# Shaping a nanobody against a YcfA family protein

The target was a YcfA family protein, or possibly one domain of it. Its binding site combined helices, loops and a strand, with charged side chains bordering a hydrophobic patch.

Target sequence: MPKLPAIEGDEFVKFLQKIGFEIIRTKGSHVRLKSKDGKYTTVPVHKNKILPKGLLRKIIREDLQIELNEFLRLYSDFKKGKK

Starting nanobody: EVQLVESGGGLVQPGGSLRLSCAASGRTSSSYVMAWFRQAPGQEREFVAGIRLSDGSTLYADSVRGRFTNSRDNSKNTLYLQMNSLRAEDTAVYYCAAANEYRDRYGRREFFIAYWGQGTLVTVSS

In silico complex, binder last:
Amino acid sequence: MPKLPAIEGDEFVKFLQKIGFEIIRTKGSHVRLKSKDGKYTTVPVHKNKILPKGLLRKIIREDLQIELNEFLRLYSDFKKGKK
Amino acid sequence: EVQLVESGGGLVQPGGSLRLSCAASGRTSSSYVMAWFRQAPGQEREFVAGIRLSDGSTLYADSVRGRFTNSRDNSKNTLYLQMNSLRAEDTAVYYCAAANEYRDRYGRREFFIAYWGQGTLVTVSS
């Protein structure tokens, strides 16, 4: 069973933007994003803080509505493109 | 920072053919699927055809399989959609897109769209 990586909130926002989400609102530490195909999610961004794994898992399952393996593939591609 | 420009749309009779082009400029990623989507009036955009940039593999919606051919120019950032045996049901605005492909919970192919073109209109009418 693959494991979720440790991801900071700001990095996760950058990942979401790379795969097609757009920031539509920032309220305090919370960034709300919308994909071009109509999916919404909200990401807490705190300096140097890793997203809780339970929250990350919930975003992947409920907001992105993708399987964990597909998330890991997309995230791996994102990390490779950051050279 | 990626710009996609479609061209080649127009009016054609049923049974006719058209070739659409999508010129990409700016910085693209090898991890994208370059795809064609279409949207008829009052309808949601639907996937038509795609080429995965990493390996060149192609995908087609069932409604266009055998009639449309998606290809790319090896020397340029240009995608082509050859549309043959056109039907009235193919009338739509056609969009080029750069997208990330994934499988949803039901195993269906889905896309997160990173960039859209502005679209080119195809009208199939007698």

The structures and binding effects described here, however plausible, were predicted and not measured. Nanobody numbering runs sequentially along the chain.

The nanobody engaged mainly through its third binding loop, CDR3, whose Phe112 rested on target Ile19, Phe21, Leu64, Ile66 and Leu74. Each candidate was built on, and compared with, the best design so far, called the baseline.

## The loops facing the target's helices

The first candidate had phenylalanine in place of Asn100, a CDR3 residue lying against target Ile19 and Leu74. The model suggested that this hindered recognition. No reliable binding mode emerged, although these hydrophobic neighbours would seem to suit a ring.

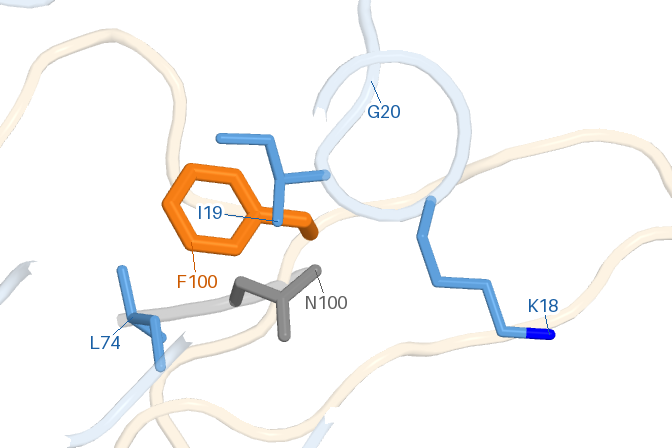
Phenylalanine in place of Asn100 near target Lys18, Ile19 and Leu74, with the old side chain gray, the new one orange and target residues blue. These views use one predicted model apiece and draw its polar contacts as dashes; the discussion ignores those that don't recur across predictions.

Next came glycine in place of Arg103, which leaned on target Glu70. This candidate was predicted to underperform the baseline. Its placement was uncertain, perhaps because glycine removed a positive side chain beside an acid and loosened the loop.

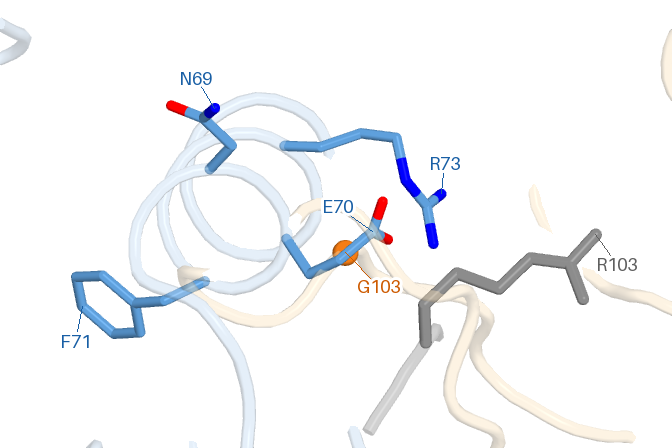
Glycine in place of Arg103, overlaid on the baseline near target Glu70 and Arg73.

Tyrosine was tried in place of Glu101, whose backbone hydrogen-bonded to target Arg73. In silico, this looked like a downgrade. The complex became ill-defined, which the backbone bond alone did not explain, since tyrosine could also form it.

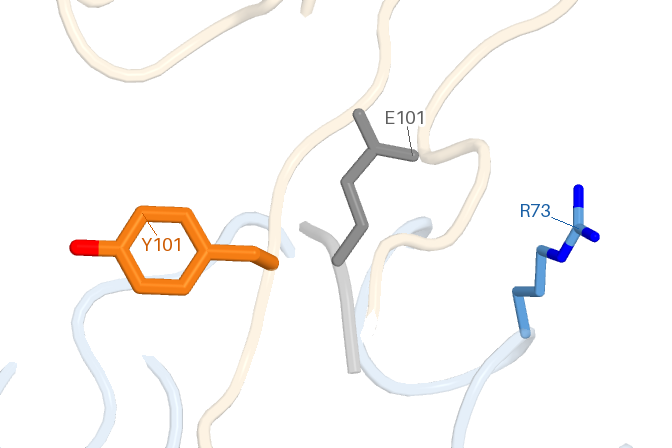
Tyrosine in place of Glu101 beside target Arg73.

In the first loop, CDR1, threonine was put in place of Ser30, which had no persistent target contact. The predicted outcome was a loss of affinity. The model found no dependable arrangement, and the contacts offered no reason.

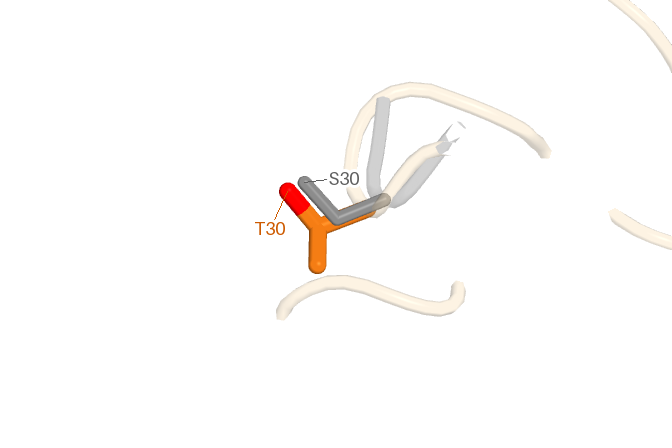
Threonine in place of Ser30, overlaid on the baseline.

Another candidate combined phenylalanine in place of Asn100 with glycine in place of Glu110. The asparagine touched target Ile19 and Leu74, while the glutamate had no regular partner. In a word, the prediction was better, and this became the baseline. Phe100 lay on the same hydrophobic residues, Gly110 made no lasting contact, and nanobody Arg105 now met target Glu67. Glycine may have let the loop accommodate the ring, but it was never tested alone.

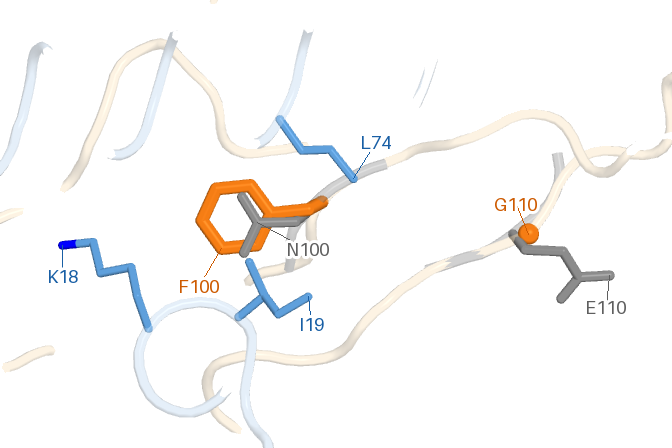
Phenylalanine in place of Asn100 and glycine in place of Glu110, with target Lys18, Ile19 and Leu74.

## The hydrophobic patch and its rim

Aspartate was introduced in place of Phe111, which only grazed target Asp37. The computed verdict was a large loss. The nanobody had no settled position, possibly because like charges repelled or because the ring had supported CDR3 itself.

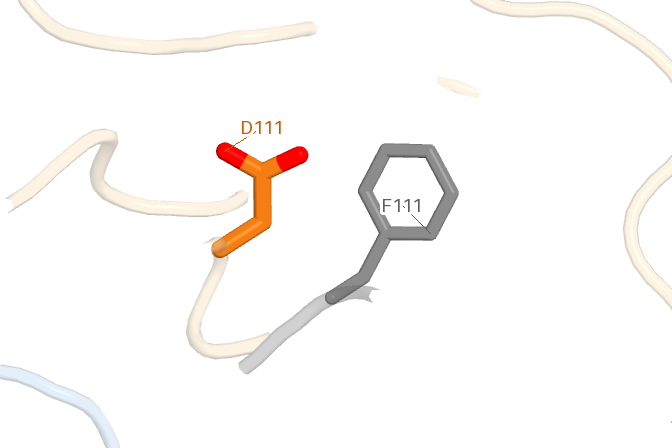
Aspartate in place of Phe111, overlaid on the baseline.

The next candidate carried aspartate in place of Glu101 and threonine in place of Tyr102. The glutamate's backbone bonded to target Arg73, while the tyrosine hydrogen-bonded to target Lys39 and rested on Ile66. Modelling suggested that the pair impaired recognition. No convincing complex formed. Threonine probably lacked tyrosine's reach, though either substitution could have been responsible.

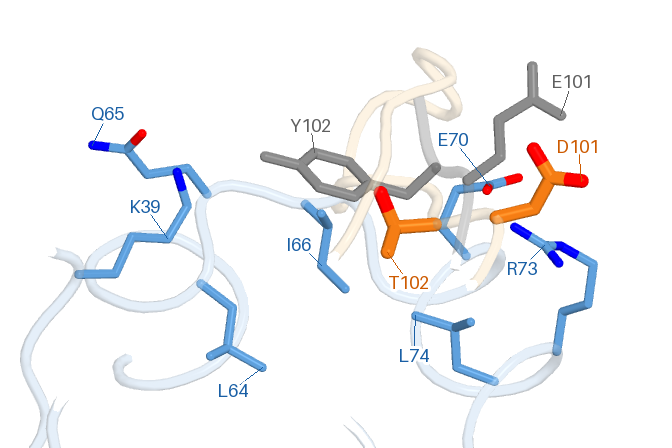
Aspartate in place of Glu101 and threonine in place of Tyr102, overlaid on the baseline near target Lys39, Ile66, Glu70 and Arg73.

Methionine was then placed at the position of Ile113, which pressed against target Lys36. This candidate was predicted to fall far short of the baseline. Its docking was unresolved, suggesting that a flexible chain was a poor substitute for isoleucine's compact, branched shape.

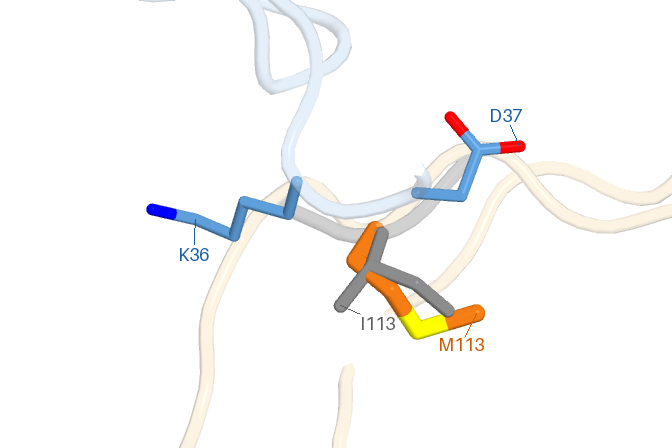
Methionine in place of Ile113 near target Lys36 and Asp37.

Tyrosine in place of Phe100 was paired with proline in place of Arg103. The phenylalanine covered target Ile19 and Leu74, and the arginine lay against target Glu70, bonding to it through the backbone. Computationally, the pair was a step down. Both new residues kept those neighbours, but the hydrogen bond disappeared. Proline's lack of a backbone NH offered a plausible cause, although tyrosine's hydroxyl may also have mattered.

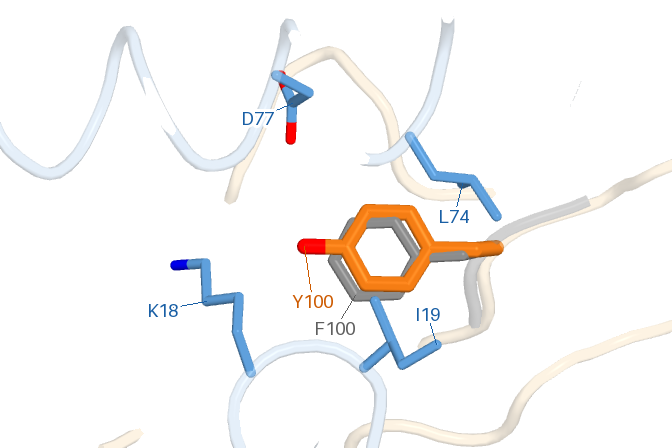
Tyrosine in place of Phe100 near target Lys18, Ile19, Leu74 and Asp77.

Tryptophan was tested in place of Phe112, which contacted target Ile19, Phe21, Lys39, Leu64, Ile66 and Leu74. The prediction was a steep loss of affinity. No trustworthy binding mode remained, perhaps because the patch closely fitted the smaller ring.

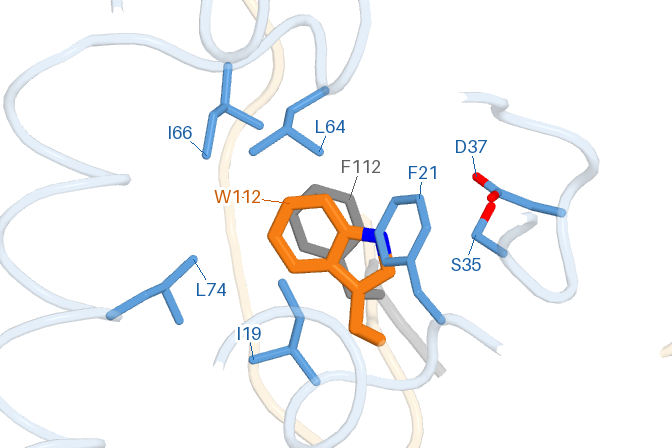
Tryptophan in place of Phe112 among target Ile19, Phe21, Leu64, Ile66 and Leu74.

## CDR1 and the CDR3 contact surface

Threonine in place of Ser30, still without a steady partner, was tried on the baseline containing Phe100 and Gly110. The predicted result was better, and the substitution was kept. Thr30 made no consistent contact either, leaving the gain unexplained. The same substitution had fared differently in different backgrounds.

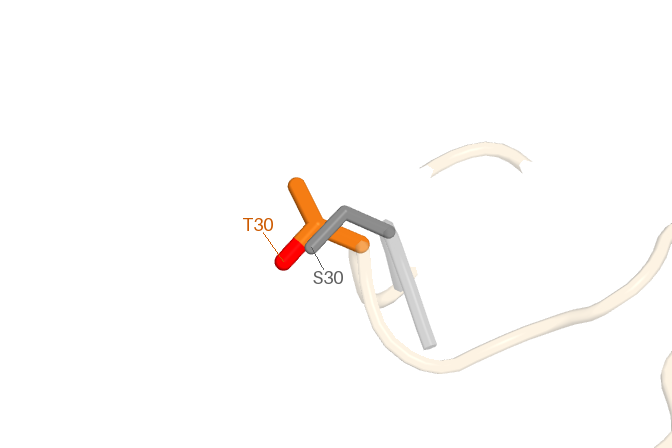
Threonine in place of Ser30 in CDR1.

Leucine in place of Phe112 came together with valine in place of Ile113. The former residues had rested on the target's hydrophobic patch and its Lys36, respectively. The model's verdict was a heavy loss. The complex could not be placed with confidence. Both smaller side chains may have left gaps, but their effects were not separated.

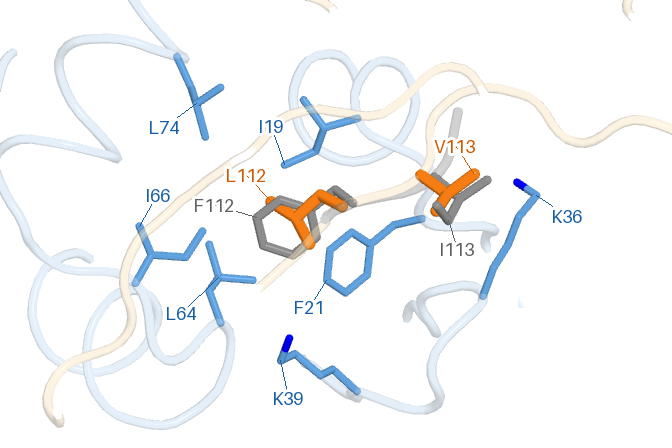
Leucine in place of Phe112 and valine in place of Ile113 near target Ile19, Phe21, Lys36 and Leu74.

Tyrosine was put in place of Asp104, which brushed target Gln65 and Glu67. The model suggested that this severely hindered recognition. No clear binding mode appeared, possibly because a bulky, rigid ring did not fit this edge.

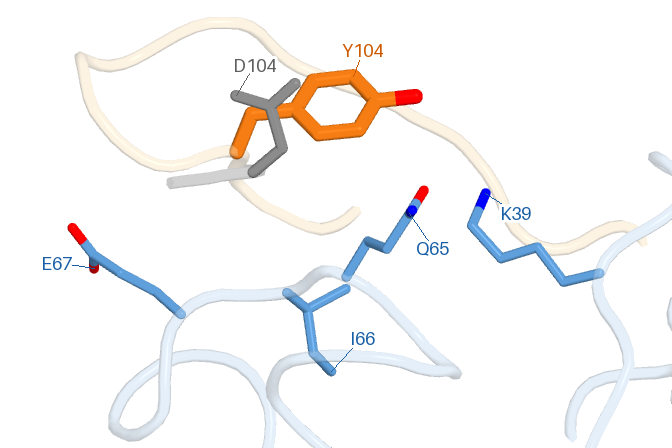
Tyrosine in place of Asp104, overlaid on the baseline near target Gln65, Ile66 and Glu67.

Asparagine was restored in place of Phe100, which by then touched target Lys18 as well as Ile19 and Leu74. This candidate was predicted to trail the baseline by a wide margin. Asn100 kept only the hydrophobic neighbours, and nanobody Ala114 lost its backbone bond to target Lys36. The ring therefore mattered in this background, probably by covering nonpolar surface and steadying the loop.

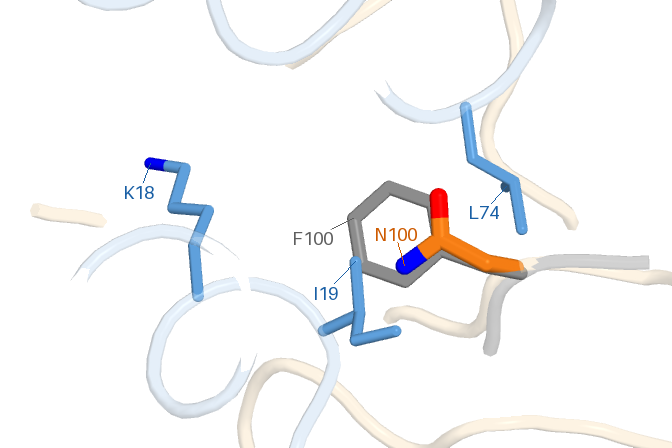
Asparagine in place of Phe100 beside target Lys18, Ile19 and Leu74.

## The edges of the site

Leucine was tried in place of Asp104, with its light contacts to target Gln65 and Glu67. In silico, this looked like an upgrade, and it joined the baseline. Leu104 merely skimmed Gln65, while nanobody Tyr102 gained contact with target Glu70. Leucine may have relieved repulsion from Glu67 without the bulk of tyrosine.

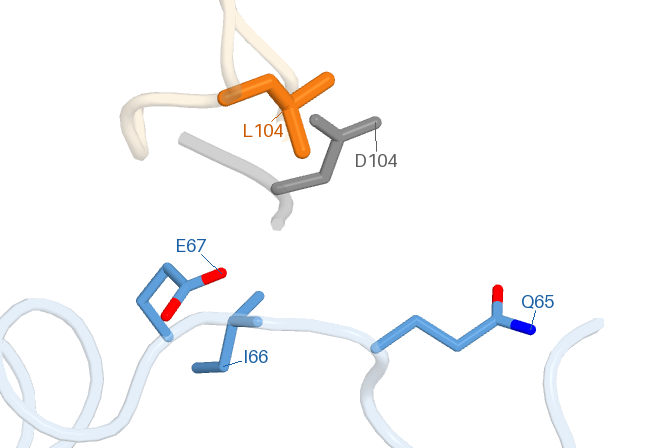
Leucine in place of Asp104 near target Gln65, Ile66 and Glu67.

Proline was introduced in place of Tyr32, a CDR1 residue with no stable target contact. The predicted outcome was a gain of affinity, and it was carried forward. Pro32 also lacked a partner, but nanobody Thr30 now hydrogen-bonded to target Lys18. Proline's restricted backbone may have positioned the loop for that bond.

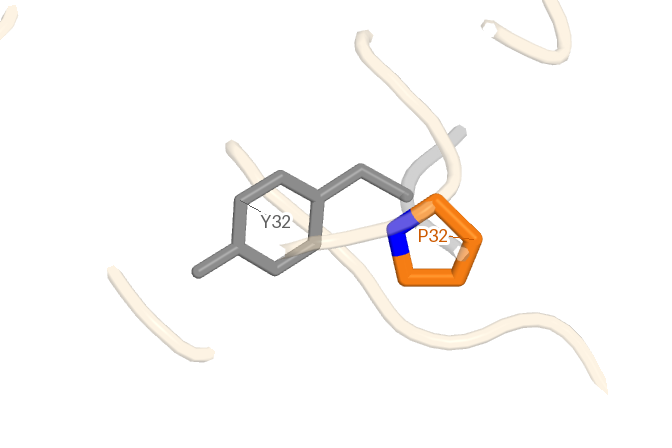
Proline in place of Tyr32 in CDR1.

A further candidate had aspartate in place of Arg103 and methionine in place of Ala114. These positions made backbone bonds to target Glu70 and Lys36, respectively, and the arginine also leaned on Glu70. The prediction was much worse. No well-defined complex emerged. Repulsion from Glu70 or crowding by methionine could each have contributed.

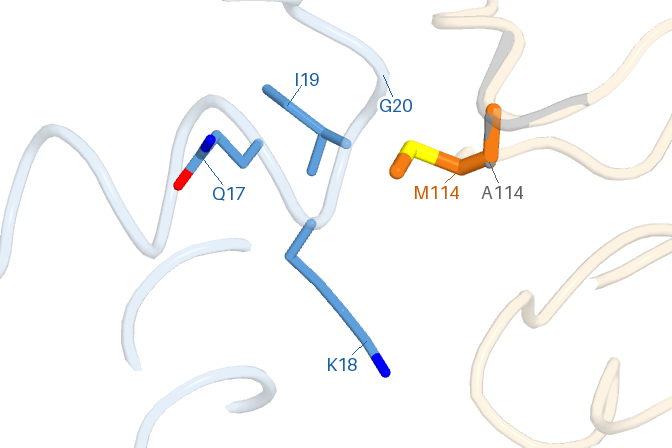
Methionine in place of Ala114, overlaid on the baseline near target Lys18, Ile19 and Gly20.

Tyrosine in place of Arg103 was combined with valine in place of Phe111, altering the partner of target Glu70 and a ring that scarcely reached target Asp37. The computed call was a major loss. The nanobody's position was again uncertain. Losing either the positive charge or the ring's support of the loop might have been responsible.

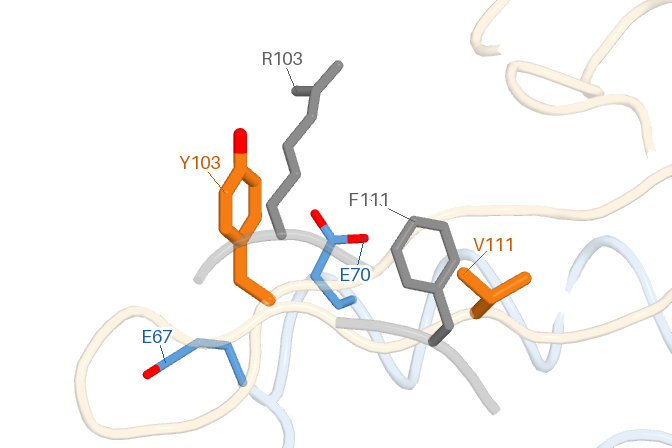
Tyrosine in place of Arg103 and valine in place of Phe111, with target Glu67 and Glu70.

## What the target wants from a binder

The best design carried Thr30, Pro32, Phe100, Leu104 and Gly110. It was predicted to bind far better than the starting nanobody, with a confidently modelled interface.

Final sequence: EVQLVESGGGLVQPGGSLRLSCAASGRTSTSPVMAWFRQAPGQEREFVAGIRLSDGSTLYADSVRGRFTNSRDNSKNTLYLQMNSLRAEDTAVYYCAAAFEYRLRYGRRGFFIAYWGQGTLVTVSS

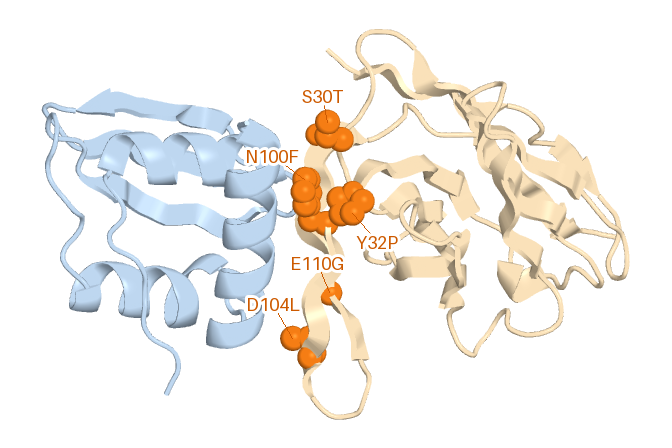
The final complex, with the target pale blue, the nanobody pale orange and side chains that differ from the start as orange spheres.

The predictions favored phenylalanine at nanobody position 112, on the target's hydrophobic patch, and another at 100, over target Lys18, Ile19 and Leu74, when accompanied by Gly110. Around this core, they favored Tyr102 reaching target Lys39, Ile66 and Glu70, positively charged Arg103 beside Glu70, and branched Ile113 against Lys36, which framework Trp116 also touched. Backbone bonds from Glu101, Arg103 and Ala114 held target Arg73, Glu70 and Lys36, respectively. At the margins, the preferences were for aliphatic leucine at 104 and for Pro32 with Thr30, which bonded to target Lys18.

The predictions argued against resizing Phe112, replacing Arg103 or Ile113, putting tyrosine at 101 or 104, and removing the ring of Phe111 despite its marginal contact. Some of these warnings rested on paired substitutions, and positions 30 and 100 showed that a residue's predicted value could depend on the rest of the binder.